Side-chain replacements in a minibinder against a Clp ATPase C-terminal domain

A leucine on one helix of the target lies at the centre of the site examined here, ringed by other nonpolar side chains and bordered by polar and charged ones. The target was a bacterial Clp ATPase C-terminal domain-containing protein, possibly a single domain of it, and the binder was a helical minibinder of 63 residues. All structures and binding outcomes described here were computed, and none was measured in an assay.

Target sequence: MELSALTVEDYKRILTQPEHAITKQYAALLKTDNILLQFTDDALTAIAQYAYQANETSENIGARRLHTIMENLLEDISFNAGGDYPLTKVEVDEAYVREHVSKAYKDEDLQRFIL

Starting binder sequence: PTVREVTIVLVSRLSGTGNPYLRKEYLREGLYSFMRVAEETTDERERELAYRWAREAWKLRAQ

Predicted structure:
């Protein structure tokens, strides 16, 4: 019997509360290319809800899961960074999260069927 | 670990492989290692360098 899976609130805490939390680190990364990354609160909740589905129980493994989600989520922003705009403000909202997280699942399913 | 130490390991690994899947994995590991340097360092200059190298690793992985 599972005793203590990480909750949605646990994932939100891991995402946002430490001084160098995951969201702040990715914002710092993109800031080096003049991208001001911001997340809405509903985006953070959606990211946490998605991570919660993995039923992880360790904060270290949960943080690793959040990094994977962030990489997939921000891939298009990262790829297009530093284009024609010297300073670009990018806001990630709930709709963005839902679209890009679903795409990652589809790609994973296809990889299982591709030789 | 310092930025220099992470960089030396990452460059050595990338130089030693022609396998594109291993290259992507080494770049992802480098990304996380630089982010951990940035989290742990007390030197603001080293933190800035760690974020810049993390960003470069992330870009290279996308290629």
């Amino acid at each position: 019997m599972e005793l203590s899976a990480l909750t949605v609130e646990d994932y939100k805490r891991i995402l946002t509360q430490p001084e160098h939390a995951i969201t702040k680190q990715y914002a710092a990364l993109l800031k080096t290319d003049n991208i001001l990354l911001q997340f809405t609160d509903d985006a953070l909740t959606a990211i946490a809800q998605y991570a919660y589905q993995a039923n992880e129980t360790s904060e270290n493994i949960g943080a690793r899961r959040l990094h994977t989600i962030m990489e997939n989520l921000l891939e298009d922003i990262s790829f297009n960074a530093g284009g024609d705009y010297p300073l670009t403000k990018v806001e990630v909202d709930e709709a963005y999260v839902r679209e890009h997280v679903s795409k990652a699942y589809k790609d994973e399913d296809l990889q299982r069927f591709i030789l | 670990p310092t930025v220099r130490e992470v960089t030396i390991v990452l460059v050595s690994r990338l130089s030693g492989t022609g396998n594109p899947y291993l290259r992507k994995e080494y770049l992802r590991e480098g990304l996380y290692s630089f982010m951990r340097v940035a989290e742990e360092t007390t030197d603001e200059r080293e933190r800035e360098l760690a974020y810049r190298w993390a960003r470069e690793a992330w870009k290279l992985r996308a290629q």

Residues of the target are identified as such throughout, and all others belong to the binder. In the starting model, helices 2 and 3 of the binder formed the interface, with M35, Y51, A54, R55 and W58 gathered around the target's L29. Each variant was made from the running best, initially the starting design, and compared with it.

(1) A38T/A54V came out far behind in the prediction. A38, on helix 2, had grazed target H20 and Q25, while A54, on helix 3, had rested against target L29. The variant could not be placed reliably on the target. Both replacements introduced β-branched side chains, which are bulkier than alanine and less suited to helices, so crowding or a weakened helix was a plausible cause.

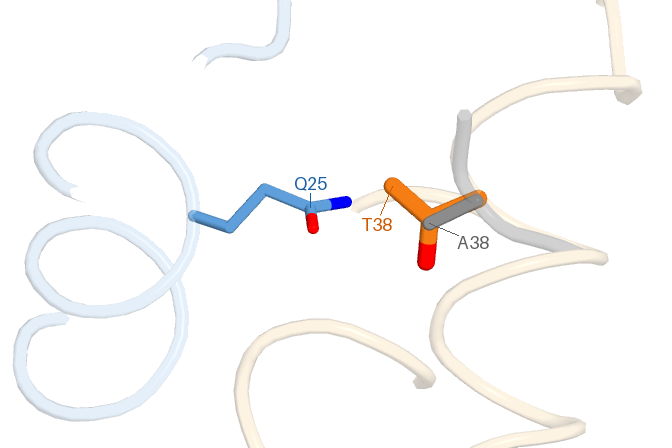
A38T beside target Q25, superimposed on the earlier pose, with the old side chain gray, the new one orange and target residues blue. In every panel, a dashed line is a polar contact in that particular model; the discussion ignores those that don't recur across predictions.

(2) With M35E, predicted affinity was much lower. From helix 2, M35 had packed against target Q25, Y26, L29 and H67, and had shared a backbone hydrogen bond with that Q25. No dependable model of the complex emerged with glutamate. Burying a carboxylate costs it its water of hydration, and this largely nonpolar niche probably offered little in return.

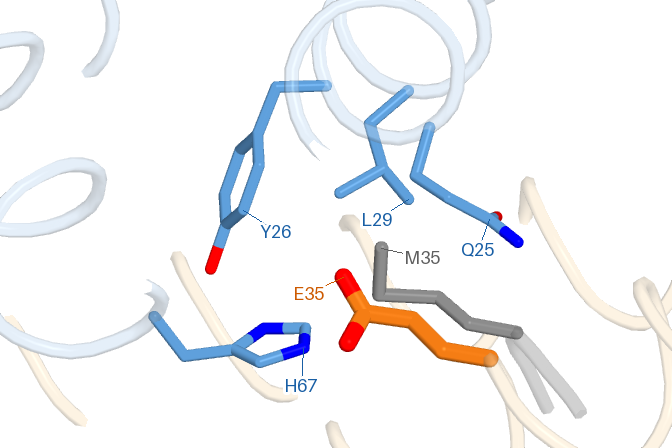
M35E with target Q25, Y26, L29 and H67.

(3) M35E/W58R also fell far behind in the prediction. W58, on helix 3, had covered target Y26, L29, L30, L74 and S78, a mostly hydrophobic surface well matched to an indole ring. The binding mode became uncertain. Arginine seemed a poor substitute, but M35E alone had already caused a large loss, so the effect of W58R could not be read separately.

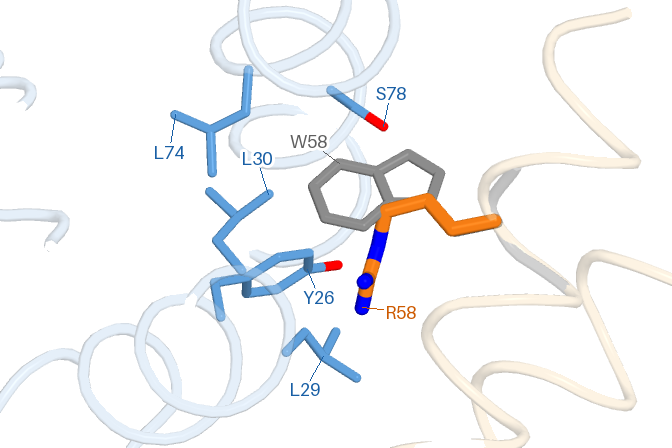
W58R, superimposed on the earlier pose, with target Y26, L29, L30, L74 and S78.

(4) Predicted affinity was much lower for L31K/Y51F/W58F/R61E. L31, on helix 2, had only brushed target L29 and E71. On helix 3, Y51 had lain against target Q25, A28 and L29, and R61 had just reached target E71. No reliable arrangement was found. A smaller ring at 58 and a new negative charge near the target's glutamate were both possible liabilities, though none of the four changes was isolated.

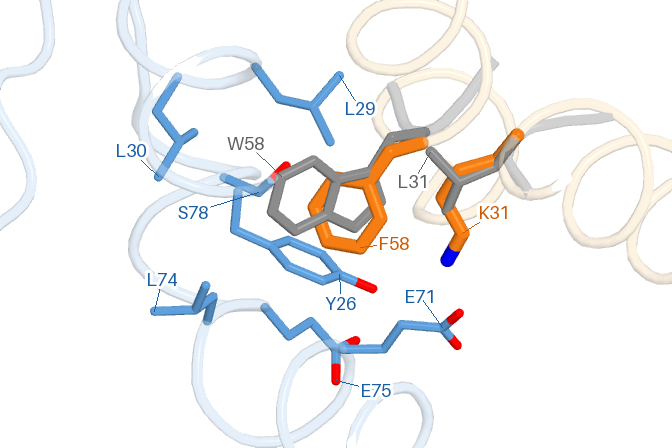
W58F and L31K, superimposed on the earlier pose, with target Y26, L29, L30, E71, L74 and S78.

(5) R28D came out behind in the prediction. R28, on helix 2, had made only marginal contact with target E71, yet its replacement left the position of the binder in doubt. Aspartate may have been repelled by that glutamate, and its low helix propensity may also have mattered.

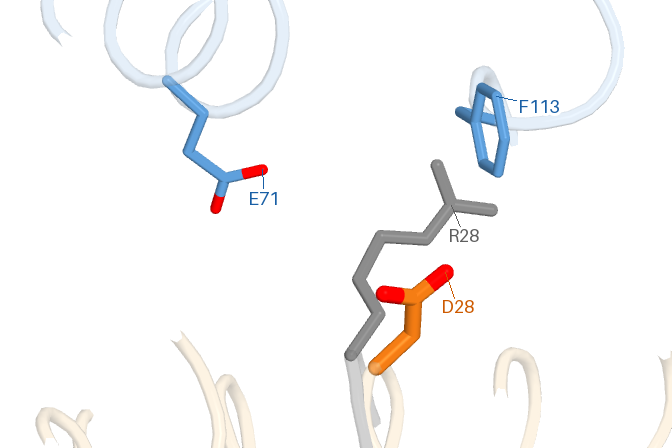
R28D with target E71 and F113.

(6) For R28H/Y32T/E39Q/R52H, predicted affinity was far lower. On helix 2, Y32 had packed against target R64, H67 and E71 and hydrogen-bonded to the last, while E39 had touched target H20. R52, on helix 3, had leaned on target T32. The variant yielded no trustworthy complex. Threonine lacks the ring and reach of tyrosine, making Y32T a reasonable suspect among the four.

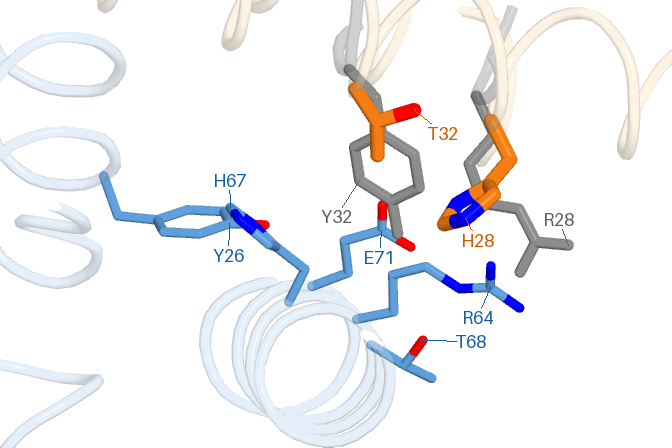
Y32T and R28H with target Y26, R64, H67, T68 and E71.

(7) Y51M gave a lower predicted affinity. Methionine kept the contacts with target A28 and L29 but not with target Q25. The backbone hydrogen bond of M35 also disappeared, as did the packing of R47 on target H20 and of R52 on target T32. A narrow, flexible chain perhaps supported this edge of the interface less well than a flat ring.

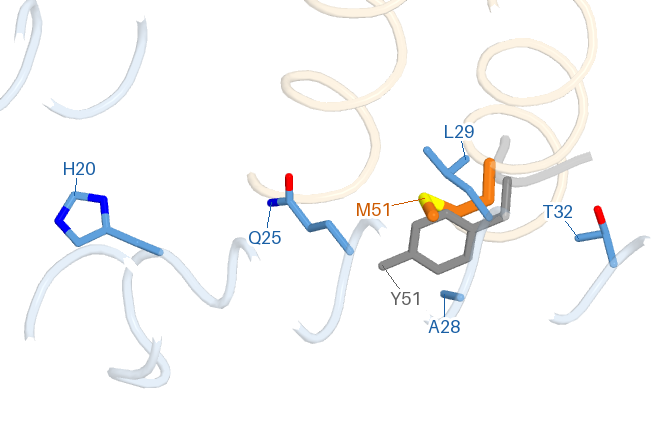
Y51M with target H20, Q25, A28, L29 and T32.

(8) Y51W came out ahead in the prediction and became the running best. Like methionine, tryptophan packed on target A28 and L29 without target Q25, and the backbone hydrogen bond of M35 was again lost, so those losses were unlikely to explain the previous result. M35 also drew away from target Y26 and H67, whereas L31 settled against target L29 and E39 gained packing and a hydrogen bond with target Q25. The three residues tried singly at 51 suggested a preference for a broad aromatic face.

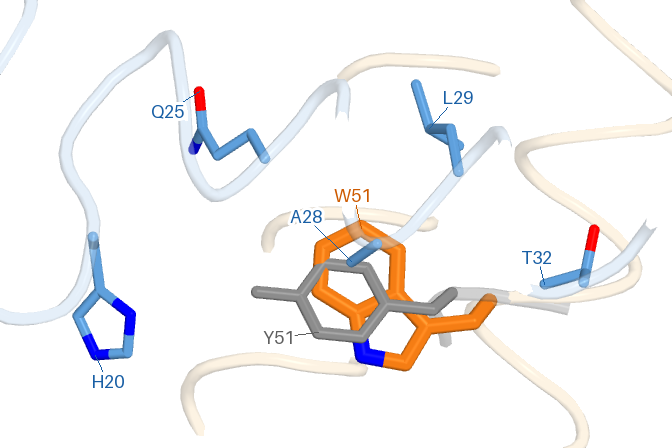
Y51W with target H20, Q25, A28, L29 and T32.

(9) Predicted affinity was much lower with E39R. The glutamate had packed on target H20 and Q25 and hydrogen-bonded to the latter, and with arginine the complex could not be modelled with confidence. The charge was reversed, but arginine can also hydrogen-bond to glutamine, and the contacts alone did not account for the loss.

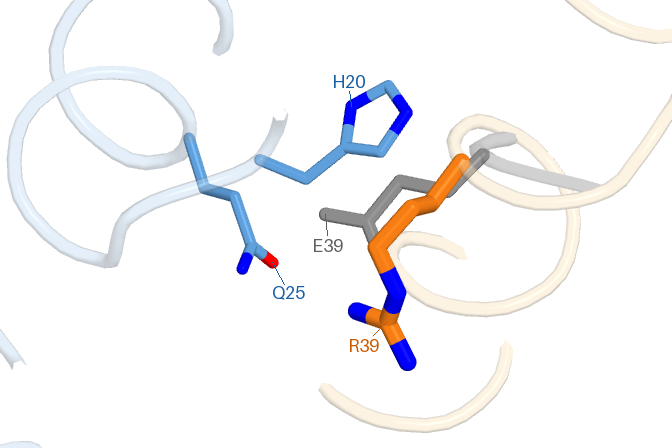
E39R with target H20 and Q25.

(10) Y21E/R55L finished far behind in the prediction. Position 21, on helix 2, had no lasting contact with the target before or after. R55 had packed on target L29 and S78, formed a salt bridge with target D33, and hydrogen-bonded to both the side chain and backbone of target S78. Leucine touched target L29, T32, D33 and F79 but could supply none of those polar bonds. W58 also shifted from target L30 and S78 towards target E71 and F79. Loss of the arginine's network was the likeliest cause, although Y21E could have affected the fold.

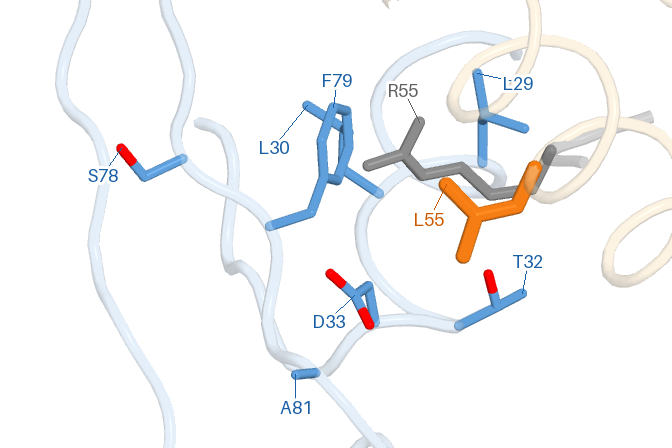
R55L with target L29, L30, T32, D33, S78 and F79.

(11) A54Y/R55Q had a far lower predicted affinity. A54 had been only lightly in contact with target L29 in the running best, and no credible binding mode was obtained for the variant. Tyrosine may have been too large for that space, while the shorter, neutral glutamine could not reproduce the salt bridge to target D33.

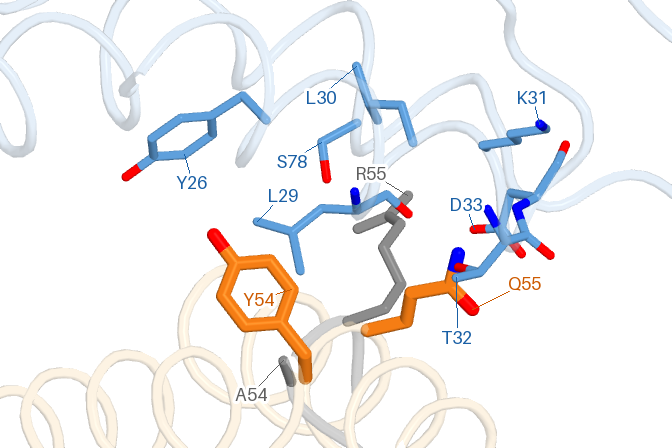
R55Q and A54Y, superimposed on the earlier pose, with target Y26, L29, L30, T32, D33 and S78.

(12) The prediction placed E5D/G16A/E39M/W51Y behind the running best. Positions 5 and 16, on helix 1, stayed clear of the target. M39 retained the contact with target H20 but lost those with target Q25, to which the restored Y51 now hydrogen-bonded. L31 moved from target L29 to target E71, and M35 regained target Y26. The decline was consistent with the earlier advantage of tryptophan at 51, but the other replacements may have contributed.

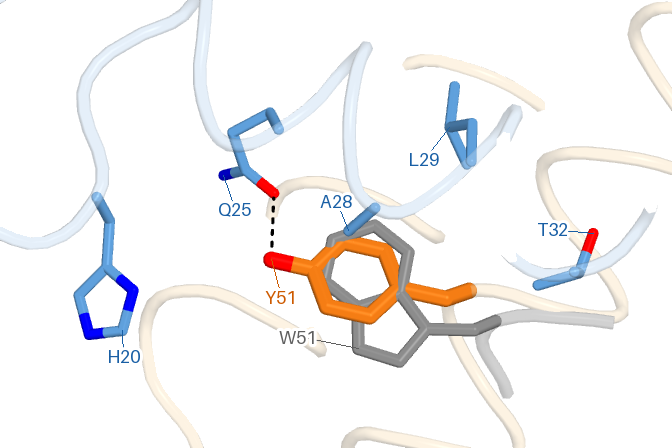
W51Y with target H20, Q25, A28, L29 and T32.

(13) With L31Q/E39R, predicted affinity was higher, and both replacements were carried forward. Q31 exchanged the leucine's packing on target L29 for a hydrogen bond to target E71, and R39 made the same kinds of contact with target H20 and Q25 as glutamate had. M35 recovered target Y26 and H67, while R28 lost a hydrogen bond to target T68 and came against target R64. This variant differed from variant 9 only by L31Q, so glutamine made the difference when R39 was present, perhaps by anchoring helix 2. Whether R39 itself added anything remained unknown.

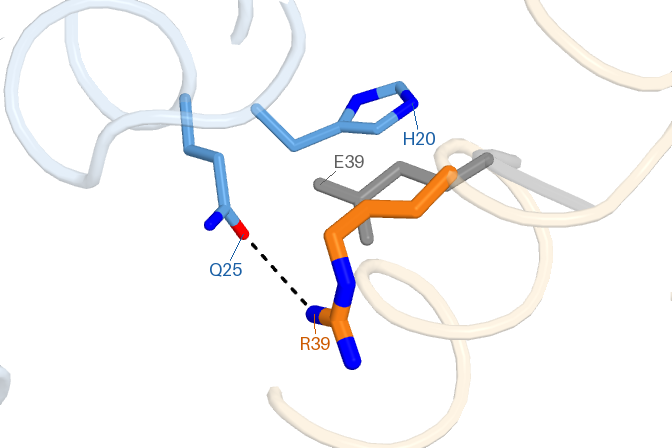
E39R with target H20 and Q25.

(14) E5D/W53Y came out behind in the prediction. Neither position 5 nor position 53, on helix 3, touched the target persistently in either design. Elsewhere, Q31 lost its hydrogen bond to target E71, E25 lost a salt bridge with target R64, and R28 left that arginine to pair with target E71. Y32 gained a hydrogen bond to target Y26. The effect was presumably indirect, and the contacts did not reveal which replacement was responsible.

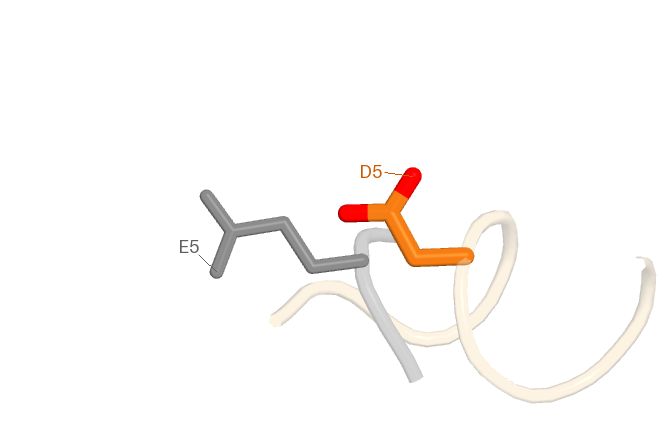
E5D, with no target residue near enough to be drawn.

(15) Predicted affinity was higher for S15R/G16A/R28Q/W53Y, which became the running best. Positions 15 and 16, on helix 1, and position 53 remained outside the interface. R28 had held its positive charge close to target R64, whereas Q28 hydrogen-bonded to that residue. Exchanging repulsion for a neutral polar partner was an attractive explanation, and it was compatible with the poor showing of aspartate near target E71. Alanine at 16 might also have steadied its helix, however, so no replacement could be credited alone.

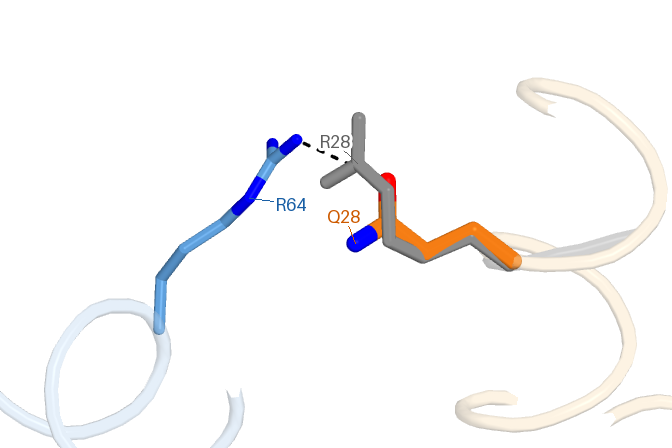
R28Q with target R64.

(16) R52W/R55H ended far behind in the prediction. R52 had rested on target T32, and R55 had linked target D33 and S78. The placement of the variant was unreliable. Histidine is short and mostly uncharged at neutral pH, so it probably could not maintain that link. Every variant lacking R55 had fared much worse, though each carried a second replacement.

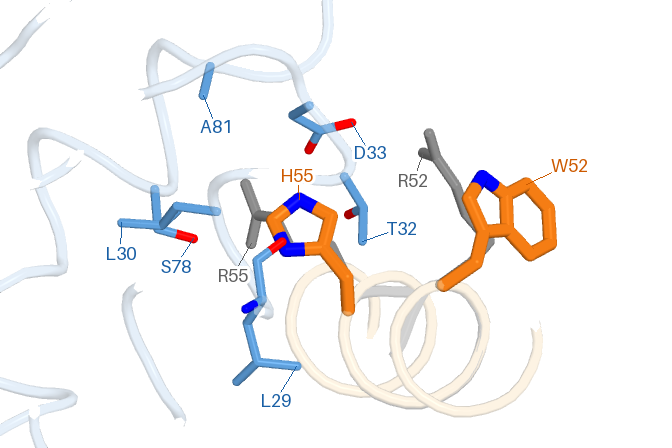
R55H and R52W, superimposed on the earlier pose, with target L29, L30, T32, D33 and S78.

(17) Under Q31H, predicted affinity was much lower. Glutamine had hydrogen-bonded to target E71, and histidine gave no well-defined complex. An imidazole can also donate a hydrogen bond, so the result suggested that the reach and flexibility of glutamine mattered as well as its polarity.

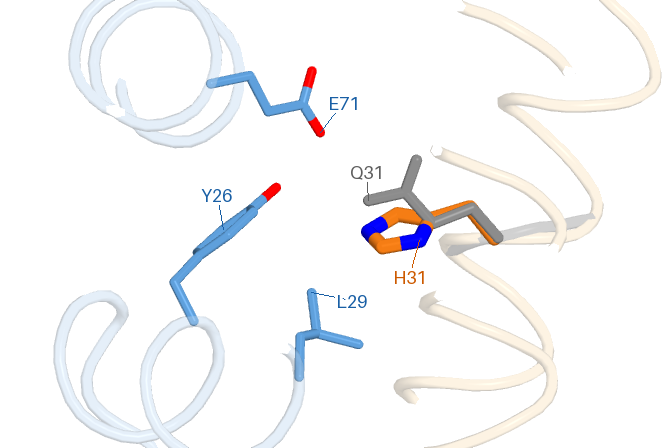
Q31H, superimposed on the earlier pose, with target Y26, L29 and E71.

(18) Q28Y/Q31A/R39H/R61F came out far behind in the prediction. The replaced residues had provided hydrogen bonds from Q28 to target R64, from Q31 to target E71 and from R39 to target Q25, together with a salt bridge from R61 to target E71. The binder could no longer be positioned with confidence. Disturbing so many polar links at once plausibly explained the loss, but obscured their individual worth.

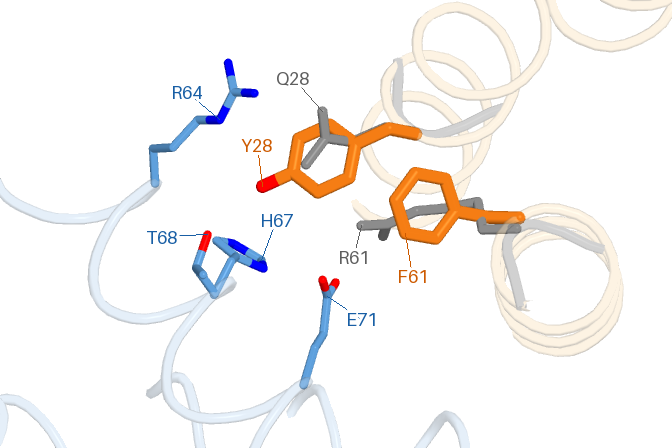
Q28Y and R61F, superimposed on the earlier pose, with target R64, H67, T68 and E71.

The best design overall was variant 15, which differed from the start by S15R/G16A/R28Q/L31Q/E39R/Y51W/W53Y. It came out far ahead of the starting design in the prediction, and its interface was modelled with confidence.

Final binder sequence: PTVREVTIVLVSRLRATGNPYLRKEYLQEGQYSFMRVARETTDERERELAWRYAREAWKLRAQ

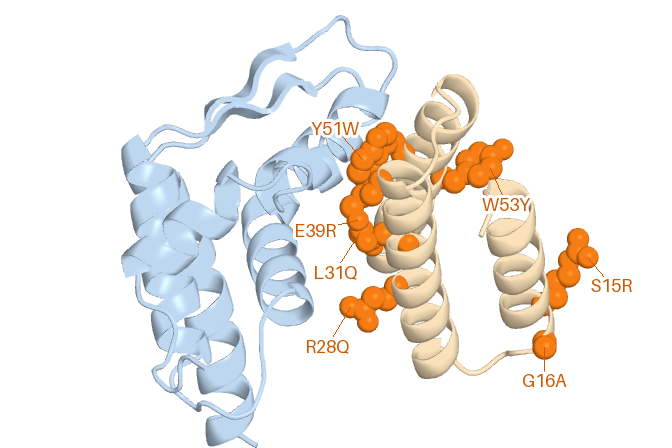
The whole final complex, with the target pale blue, the binder pale orange and the side chains that differ from the start as orange spheres.

Taken together, the predictions favored a hydrophobic centre around target L29, made of methionine at binder position 35 and tryptophan at 51 and 58. Single replacements supported the first two choices, while the case for W58 rested on its broad contacts and on combined variants. On one flank, the predictions favored arginine at 55, bridging target D33 and S78, with K59 also paired to that aspartate. On the other, they favored glutamine at 31, accompanied by Y32 and R61, facing target E71, and probably a neutral glutamine at 28 facing target R64. Position 39 met target H20 and Q25, but arginine there succeeded only alongside Q31.

The clearest things to avoid were an acidic residue at 35 or 28, methionine at 51 and histidine at 31. Less directly, the predictions argued against enlarging the alanines at 38 and 54, shrinking the aromatic residues at 32 and 58, or giving up the long, positively charged side chain at 55.